Scientist: The target is a muconolactone isomerase domain-containing protein from Actinomycetota.

Target sequence: MNPFMVVATFKPGTHMPDVFAVVPEEQERVRQLQAEGRVNTVYLATAARQTVFLESFGNDIDDVLAMVNTLPMAKWWDIDVFPLNPPA

Starting binder: SLEILTEDEFFNRLLWLLLQARVNGEDVQKIYDLIQKGDEKSFKEAARMIAEAVVKSGSKQLVEDFKELIERVKNPILKKALKEALEEYEKAQ

Predicted starting complex, target first:
């Protein structure tokens, strides 16, 4: 599988009480994906950015995006998927 | 300057603070429920949980983020509880 960085930013106006309600399910799903080798490290940006970075692995951008959309919080995110390549 | 946060902005920033402090999902939910209950005892309990996690994280940046969040809290009873809890845990180091 190929490496990708997923950049997930909460949409403006997200109702955060709804997000809090799914935090346990989100953490469990992330743990499952880590055990499967699909997600490695999760990074949180500063509070001002409201952005999550997920080191991810998949066959292509569409495969990784489909995987990310299985996360309970994904419905509140604007998601970008970046293929990772070593510098030349 | 520091603008007072709306309730949604406060919980958004609180969520990020707790996740960066590596609070597990059950405790995140408990903190939220305590704040929604809204009495002074519940505010004090939530504040202690938040301050303990932030201080134990060992991150100076996270402590500064928490201080900024406290100054932007609308509810004066919650704001006071957060300030007191942070002071207590910082002195205990």
């Amino acid at each position: 599988m190929n490496p990708f960085m997923v950049v997930a930013t909460f949409k403006p106006g997200t109702h955060m009480p709804d997000v809090f309600a799914v935090v346990p399910e989100e953490q469990e799903r992330v743990r499952q994906l880590q055990a499967e080798g699909r997600v490695n490290t999760v990074y949180l940006a500063t509070a001002a950015r409201q952005t999550v970075f997920l080191e991810s692995f998949g066959n292509d951008i569409d495969d990784v995006l489909a995987m990310v959309n299985t996360l309970p919080m994904a419905k509140w995110w604007d998601i970008d998927v970046f293929p990772l390549n070593p510098p030349a | 300057s520091l603008e007072i946060l709306t309730e949604d902005e406060f919980f958004n920033r609180l969520l990020w603070l707790l996740l960066q402090a590596r609070v597990n999902g059950e405790d995140v939910q408990k903190i939220y429920d305590l704040i929604q209950k809204g009495d002074e005892k519940s505010f004090k309990e939530a504040a202690r949980m938040i301050a303990e996690a932030v201080v134990k994280s060992g991150s100076k940046q996270l402590v500064e983020d928490f201080k900024e969040l406290i100054e932007r809290v609308k509810n004066p009873i919650l704001k006071k509880a957060l300030k007191e809890a942070l002071e207590e845990y910082e002195k205990a180091q």

All structures and effects here are computed rather than measured.

What does the binder edit Phe11Leu do?

Colleague: Phe11, on helix 1, rests against the target's Phe20. Predicted affinity is about unchanged, so the starting design remains the current lead. Leucine reaches target Met16 and Pro17 as well as Phe20, which suggests a ring is optional here.

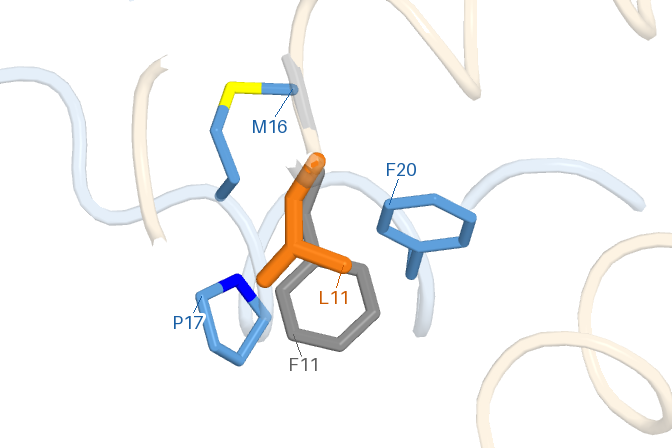
Phe11Leu beside target Met16, Pro17 and Phe20, with the old side chain gray, the new one orange and target residues blue. In every panel, a dashed line is a polar contact in that particular model; the text follows the consensus of the predictions, so the two can differ.

Scientist: What about Phe11Tyr with Trp16Phe?

Colleague: Phe11 meets target Phe20, while Trp16, also on helix 1, sits among target Phe10, Leu44, Ala47, Gln50, Thr51 and Val52. The pair is predicted to stabilize the complex and becomes the current lead. Tyr11 adds target Met16, and Phe16 trades target Ala47 for Thr46, which also gains a hydrogen bond from binder Asp65. The smaller ring may fit better, though neither edit can be credited alone.

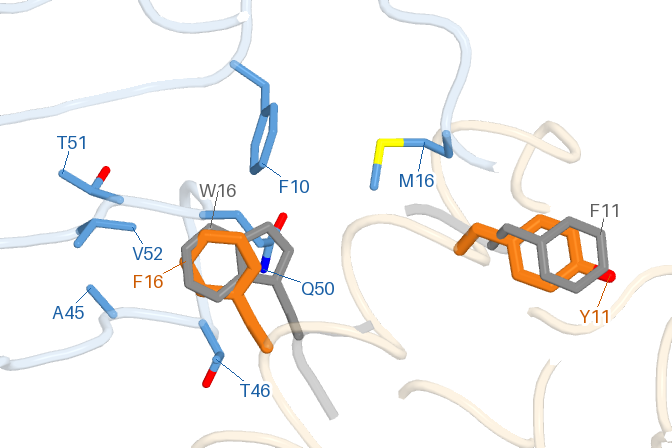
Trp16Phe and Phe11Tyr with target Phe10, Met16, Thr46, Gln50 and Val52.

Scientist: And Arg13Ala plus Val28Ile?

Colleague: Arg13 touches target Gln50 and hydrogen-bonds to the backbone of target Ala47; Val28, on helix 2, contacts target Phe20 and Val23. Predicted affinity decreases, so neither edit stays. Ile28 keeps those partners, but Ala13 makes no lasting contact, and binder Phe16 and Asp65 lose target Thr46. Either the missing arginine or crowding by isoleucine could be responsible.

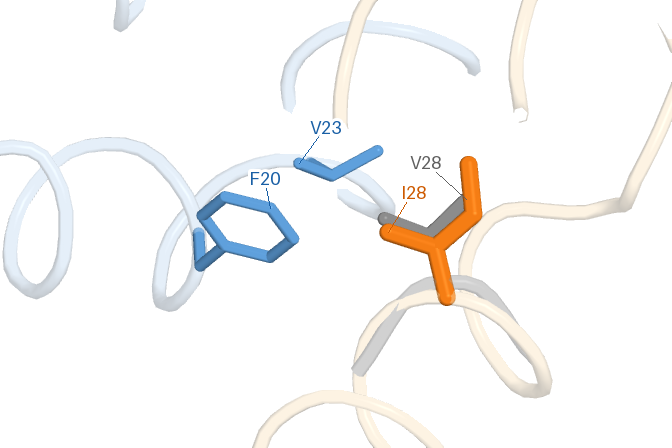
Val28Ile beside target Phe20 and Val23.

Scientist: How does Asn12Glu fare?

Colleague: Asn12, on helix 1, lies against target Met16 and Gln50. Predicted affinity increases sharply, making this the current lead. Glu12 keeps both and adds target Phe10, although binder Asp8 stops packing against Met16. The longer side chain probably spans this patch better; the contacts show no clear role for its charge.

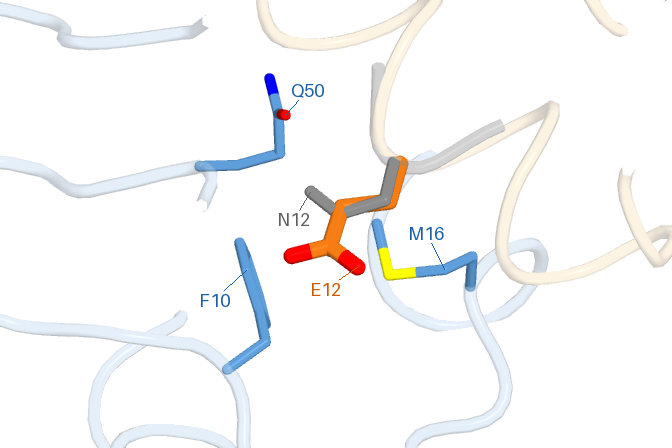
Asn12Glu among target Phe10, Met16 and Gln50.

Scientist: What happens with Tyr11His and Val28Leu?

Colleague: Tyr11 covers target Met16 and Phe20, and Val28 meets target Phe20 and Val23. By the model, this variant is far less likely to bind, and it is dropped. Leu28 retains its neighbors, but His11 and binder Leu14 both lose Phe20. Polar histidine may cover that hydrophobic ring poorly, though Leu28 could contribute.

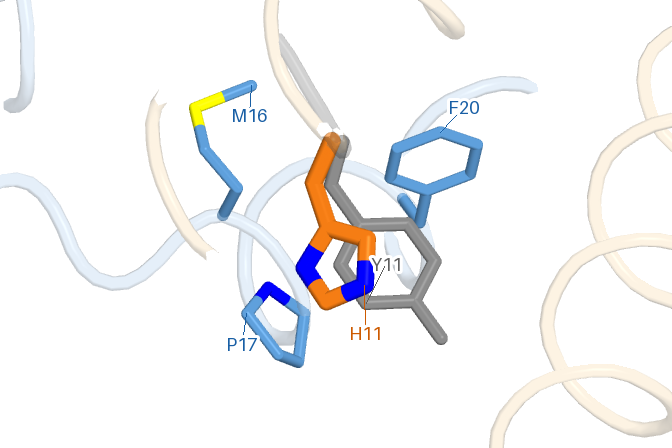
Tyr11His near target Met16, Pro17 and Phe20.

Scientist: And the round with Asn24Tyr?

Colleague: Asn24, in a binder loop, only grazes target Gln27. The edit is predicted to destabilize the complex, so the current lead stands. Tyrosine makes fuller contact with Gln27, which leaves the decline unexplained.

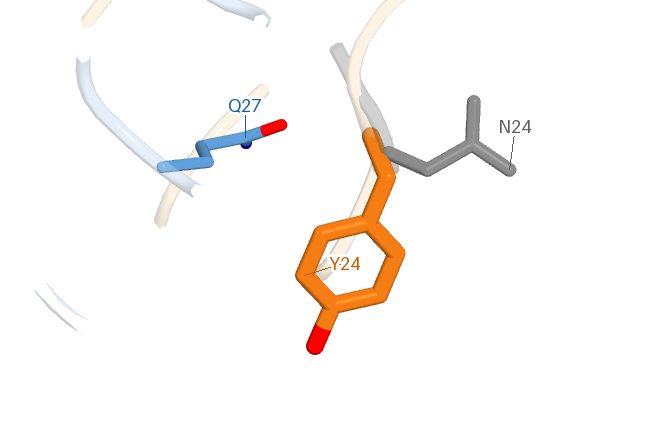
Asn24Tyr next to target Gln27.

Scientist: What do Leu14Trp and Phe16His do together?

Colleague: Leu14, on helix 1, leans on target Phe20, and Phe16 nestles among target Phe10, Leu44, Thr46, Gln50, Thr51 and Val52. Predicted affinity decreases steeply, and both edits are discarded. The binder cannot be placed reliably, so its new contacts are unknown. Tryptophan may be too bulky, histidine too polar, or both.

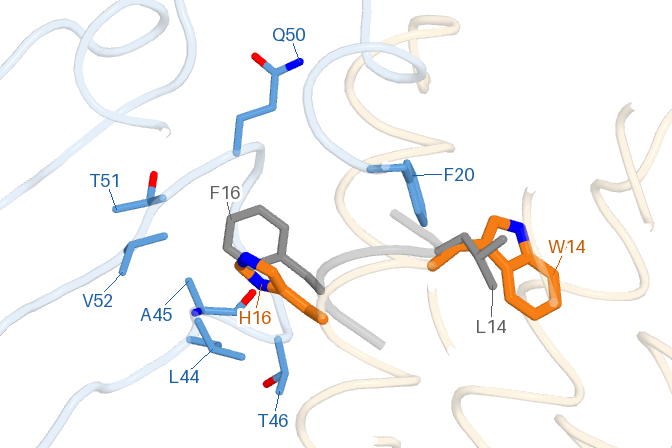
Phe16His and Leu14Trp with target Phe20, Leu44, Thr46, Gln50 and Val52.

Scientist: How about Asn24Thr with Glu26Trp?

Colleague: Asn24 brushes target Gln27, and Glu26, on helix 2, hardly reaches target Pro24. The model finds binding about as likely as before, so neither is kept. Thr24 remains marginal, while Trp26 settles against that proline. Extra packing at this edge seems to offer little.

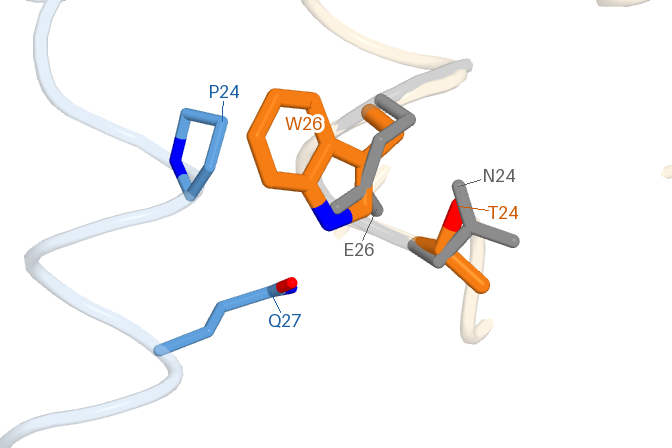
Glu26Trp and Asn24Thr beside target Pro24 and Gln27.

Scientist: What does Phe16Tyr change?

Colleague: Phe16 occupies the site that includes target Phe10, Leu44 and Val52. The edit is predicted to destabilize the complex greatly, so phenylalanine stays. Tyrosine loses Leu44 while keeping the other contacts. Its only addition is a hydroxyl, which probably fits badly among these hydrophobic side chains.

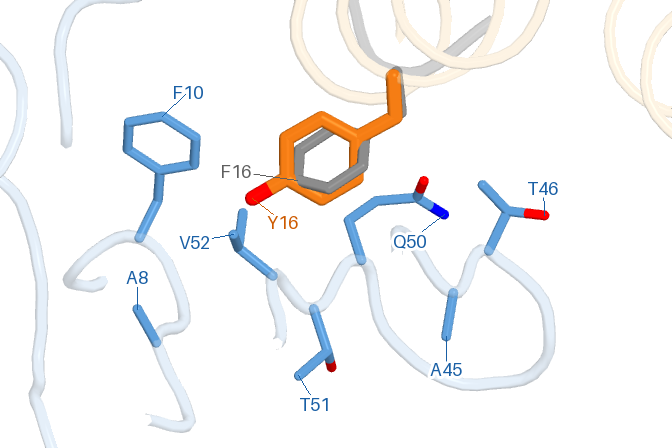
Phe16Tyr among target Ala8, Phe10, Thr46, Gln50 and Val52.

Scientist: And Arg13Gly combined with Leu15Glu?

Colleague: On helix 1, Arg13 contacts target Gln50, and Leu15 contacts target Phe10 and Phe20. Binding becomes much less likely, by the model, and the current lead is retained. No dependable arrangement of the complex emerges. Burying glutamate's charge could be costly, and glycine could loosen the helix, but this round cannot separate the two.

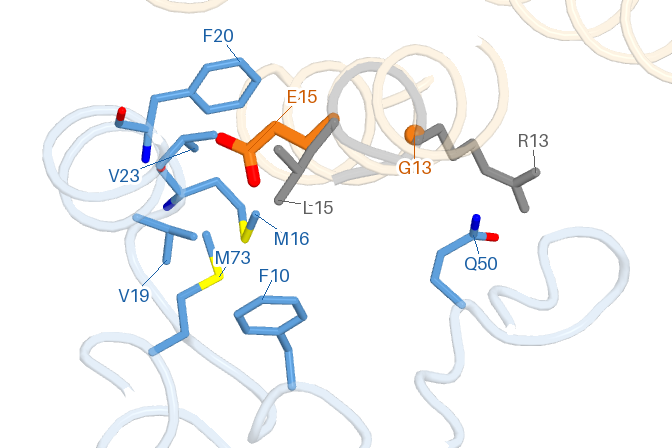
Leu15Glu and Arg13Gly laid onto the earlier design's pose, near target Phe10, Val19, Phe20 and Gln50.

Scientist: What about Leu15Ile?

Colleague: Leu15 again starts against target Phe10 and Phe20. Predicted affinity increases, and this becomes the current lead. Ile15 engages Val19, Phe20 and Val23 on the target's helix. On binder helix 4, Leu62 and Asp65 gain packing against target Thr46, while binder Leu19 loses target Leu44. Isoleucine's branching may seat the binder a little differently.

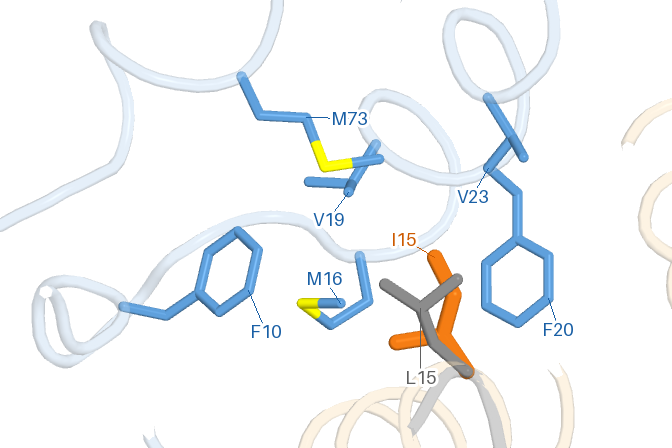
Leu15Ile with target Phe10, Val19, Phe20 and Val23.

Scientist: How does Leu14Ala turn out?

Colleague: Leu14's partner is target Phe20. There is a large decrease in predicted affinity, so leucine remains. The variant's position on the target is uncertain. Alanine is probably too short to support Phe20, or to maintain the binder's own packing.

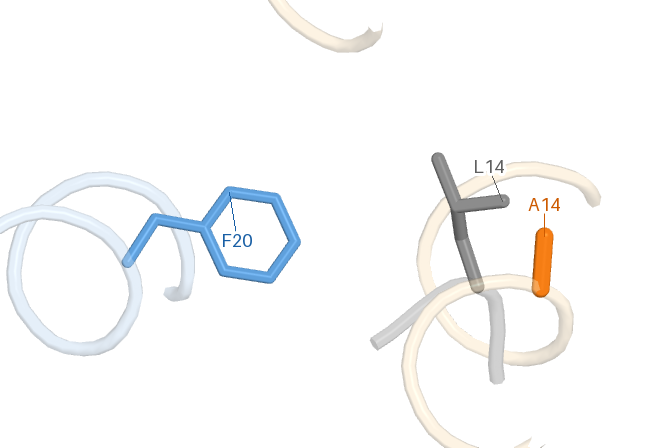
Leu14Ala beside target Phe20.

Scientist: And Tyr11Leu with Asn24Pro?

Colleague: Tyr11 lies over target Met16 and Phe20, while Asn24 skims target Gln27. This pair is more likely to bind, by the model, and becomes the current lead. Leu11 adds target Pro17, binder Asp8 regains its packing against Met16, and the new proline scarcely meets Gln27. Leucine may fit more closely, or proline may stiffen the loop; their shares are unresolved.

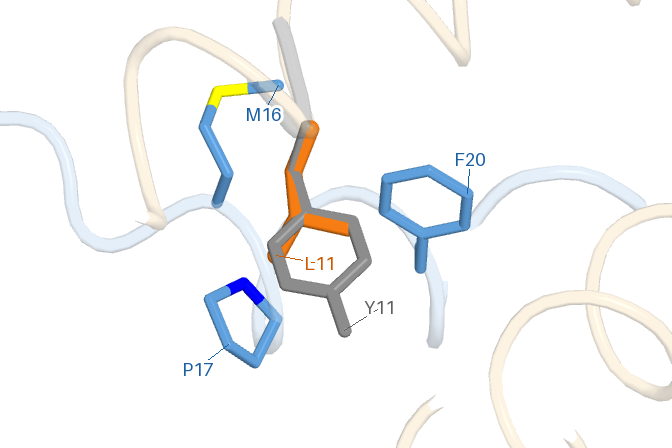
Tyr11Leu against target Met16, Pro17 and Phe20.

Scientist: What follows from Asp8Ser and Leu11Phe?

Colleague: Asp8, on helix 1, touches target Met16 and hydrogen-bonds to its backbone; Leu11 contacts target Met16, Pro17 and Phe20. Predicted stability holds roughly level, and the current lead stays. Ser8 has only glancing contact, Phe11 gives up Pro17, and binder Leu14 loses Phe20. Asp8 appears replaceable, at least in this pairing.

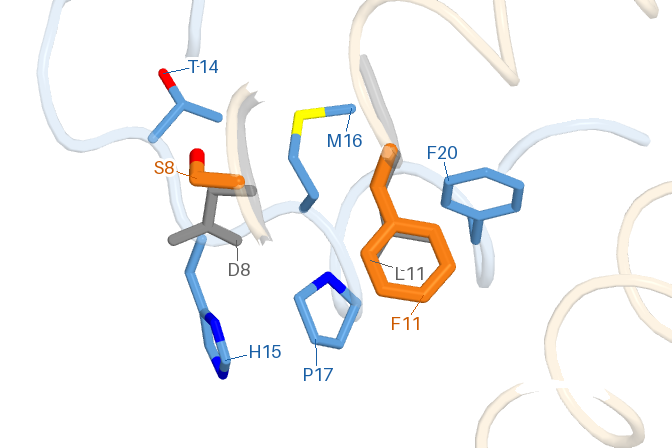
Leu11Phe and Asp8Ser near target Thr14, Met16, Pro17 and Phe20.

Scientist: What does Arg13Ala do by itself?

Colleague: Arg13 rests on target Gln50. Predicted affinity hardly moves, so the edit is not carried forward. Alanine nearly loses Gln50, suggesting this contact matters little. That points toward Val28Ile as the cause of the earlier decrease, although Arg13 then had a hydrogen bond it now lacks.

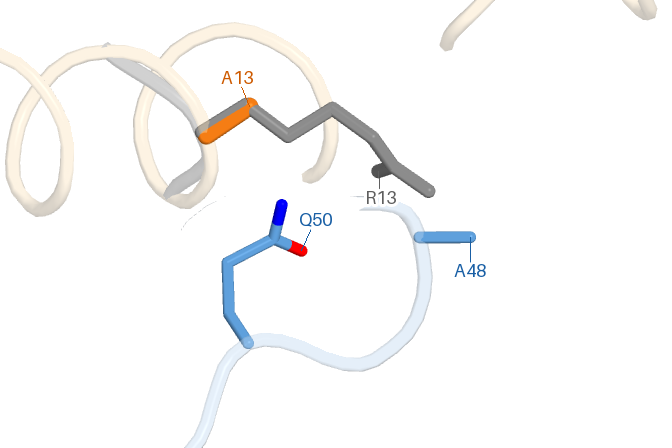
Arg13Ala beside target Ala48 and Gln50.

Scientist: And Glu12Ser?

Colleague: Glu12 spans target Phe10, Met16 and Gln50. Serine is predicted to destabilize the complex severely and is set aside. It keeps Met16 and hydrogen-bonds to Gln50 but loses Phe10, while binder Asp8 and Arg13 lose their contacts. Like asparagine, it seems too short for this patch.

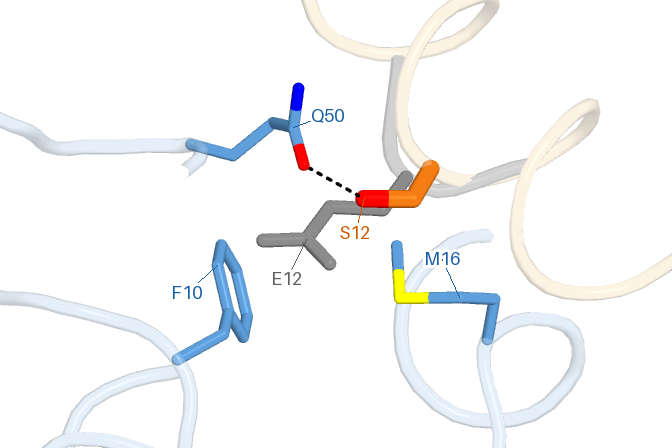
Glu12Ser among target Phe10, Met16 and Gln50.

Scientist: Which design ranks highest overall?

Colleague: The current lead, carrying Phe11Leu, Asn12Glu, Leu15Ile, Trp16Phe and Asn24Pro relative to the start. Its predicted affinity is far higher, and its interface is modelled with confidence.

Its sequence: SLEILTEDEFLERLIFLLLQARVPGEDVQKIYDLIQKGDEKSFKEAARMIAEAVVKSGSKQLVEDFKELIERVKNPILKKALKEALEEYEKAQ

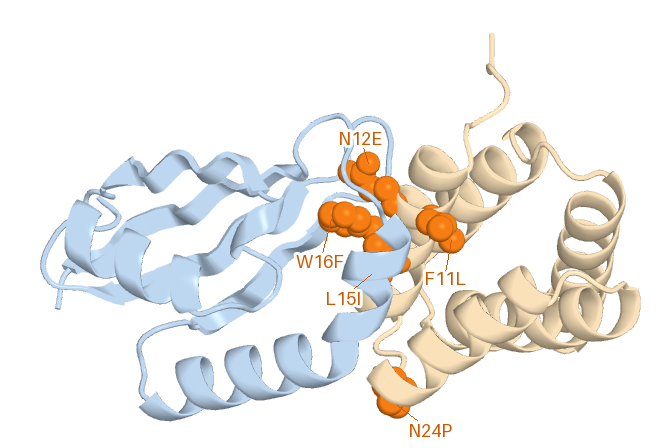
The whole final complex, with the target pale blue, the binder pale orange and side chains that differ from the start as orange spheres.

Scientist: So what does this target want from a binder?

Colleague: The predictions favor hydrophobic cover around target Phe20: leucine or phenylalanine at binder position 11, leucine at 14 and isoleucine at 15, with binder Val28 and Tyr32 alongside. They favor phenylalanine at 16, facing target Phe10, Leu44 and Val52, and glutamate at 12, long enough to reach target Phe10. Binder positions 8, 13 and 26 look more tolerant, and the loop accepts proline or threonine at 24 in the pairings seen.

They argue against short side chains at 12 or 14 and tyrosine at 16 or 24. Paired edits also caution, less conclusively, against histidine at 11 or 16, a negative charge at 15, and extra bulk at 14 or 28.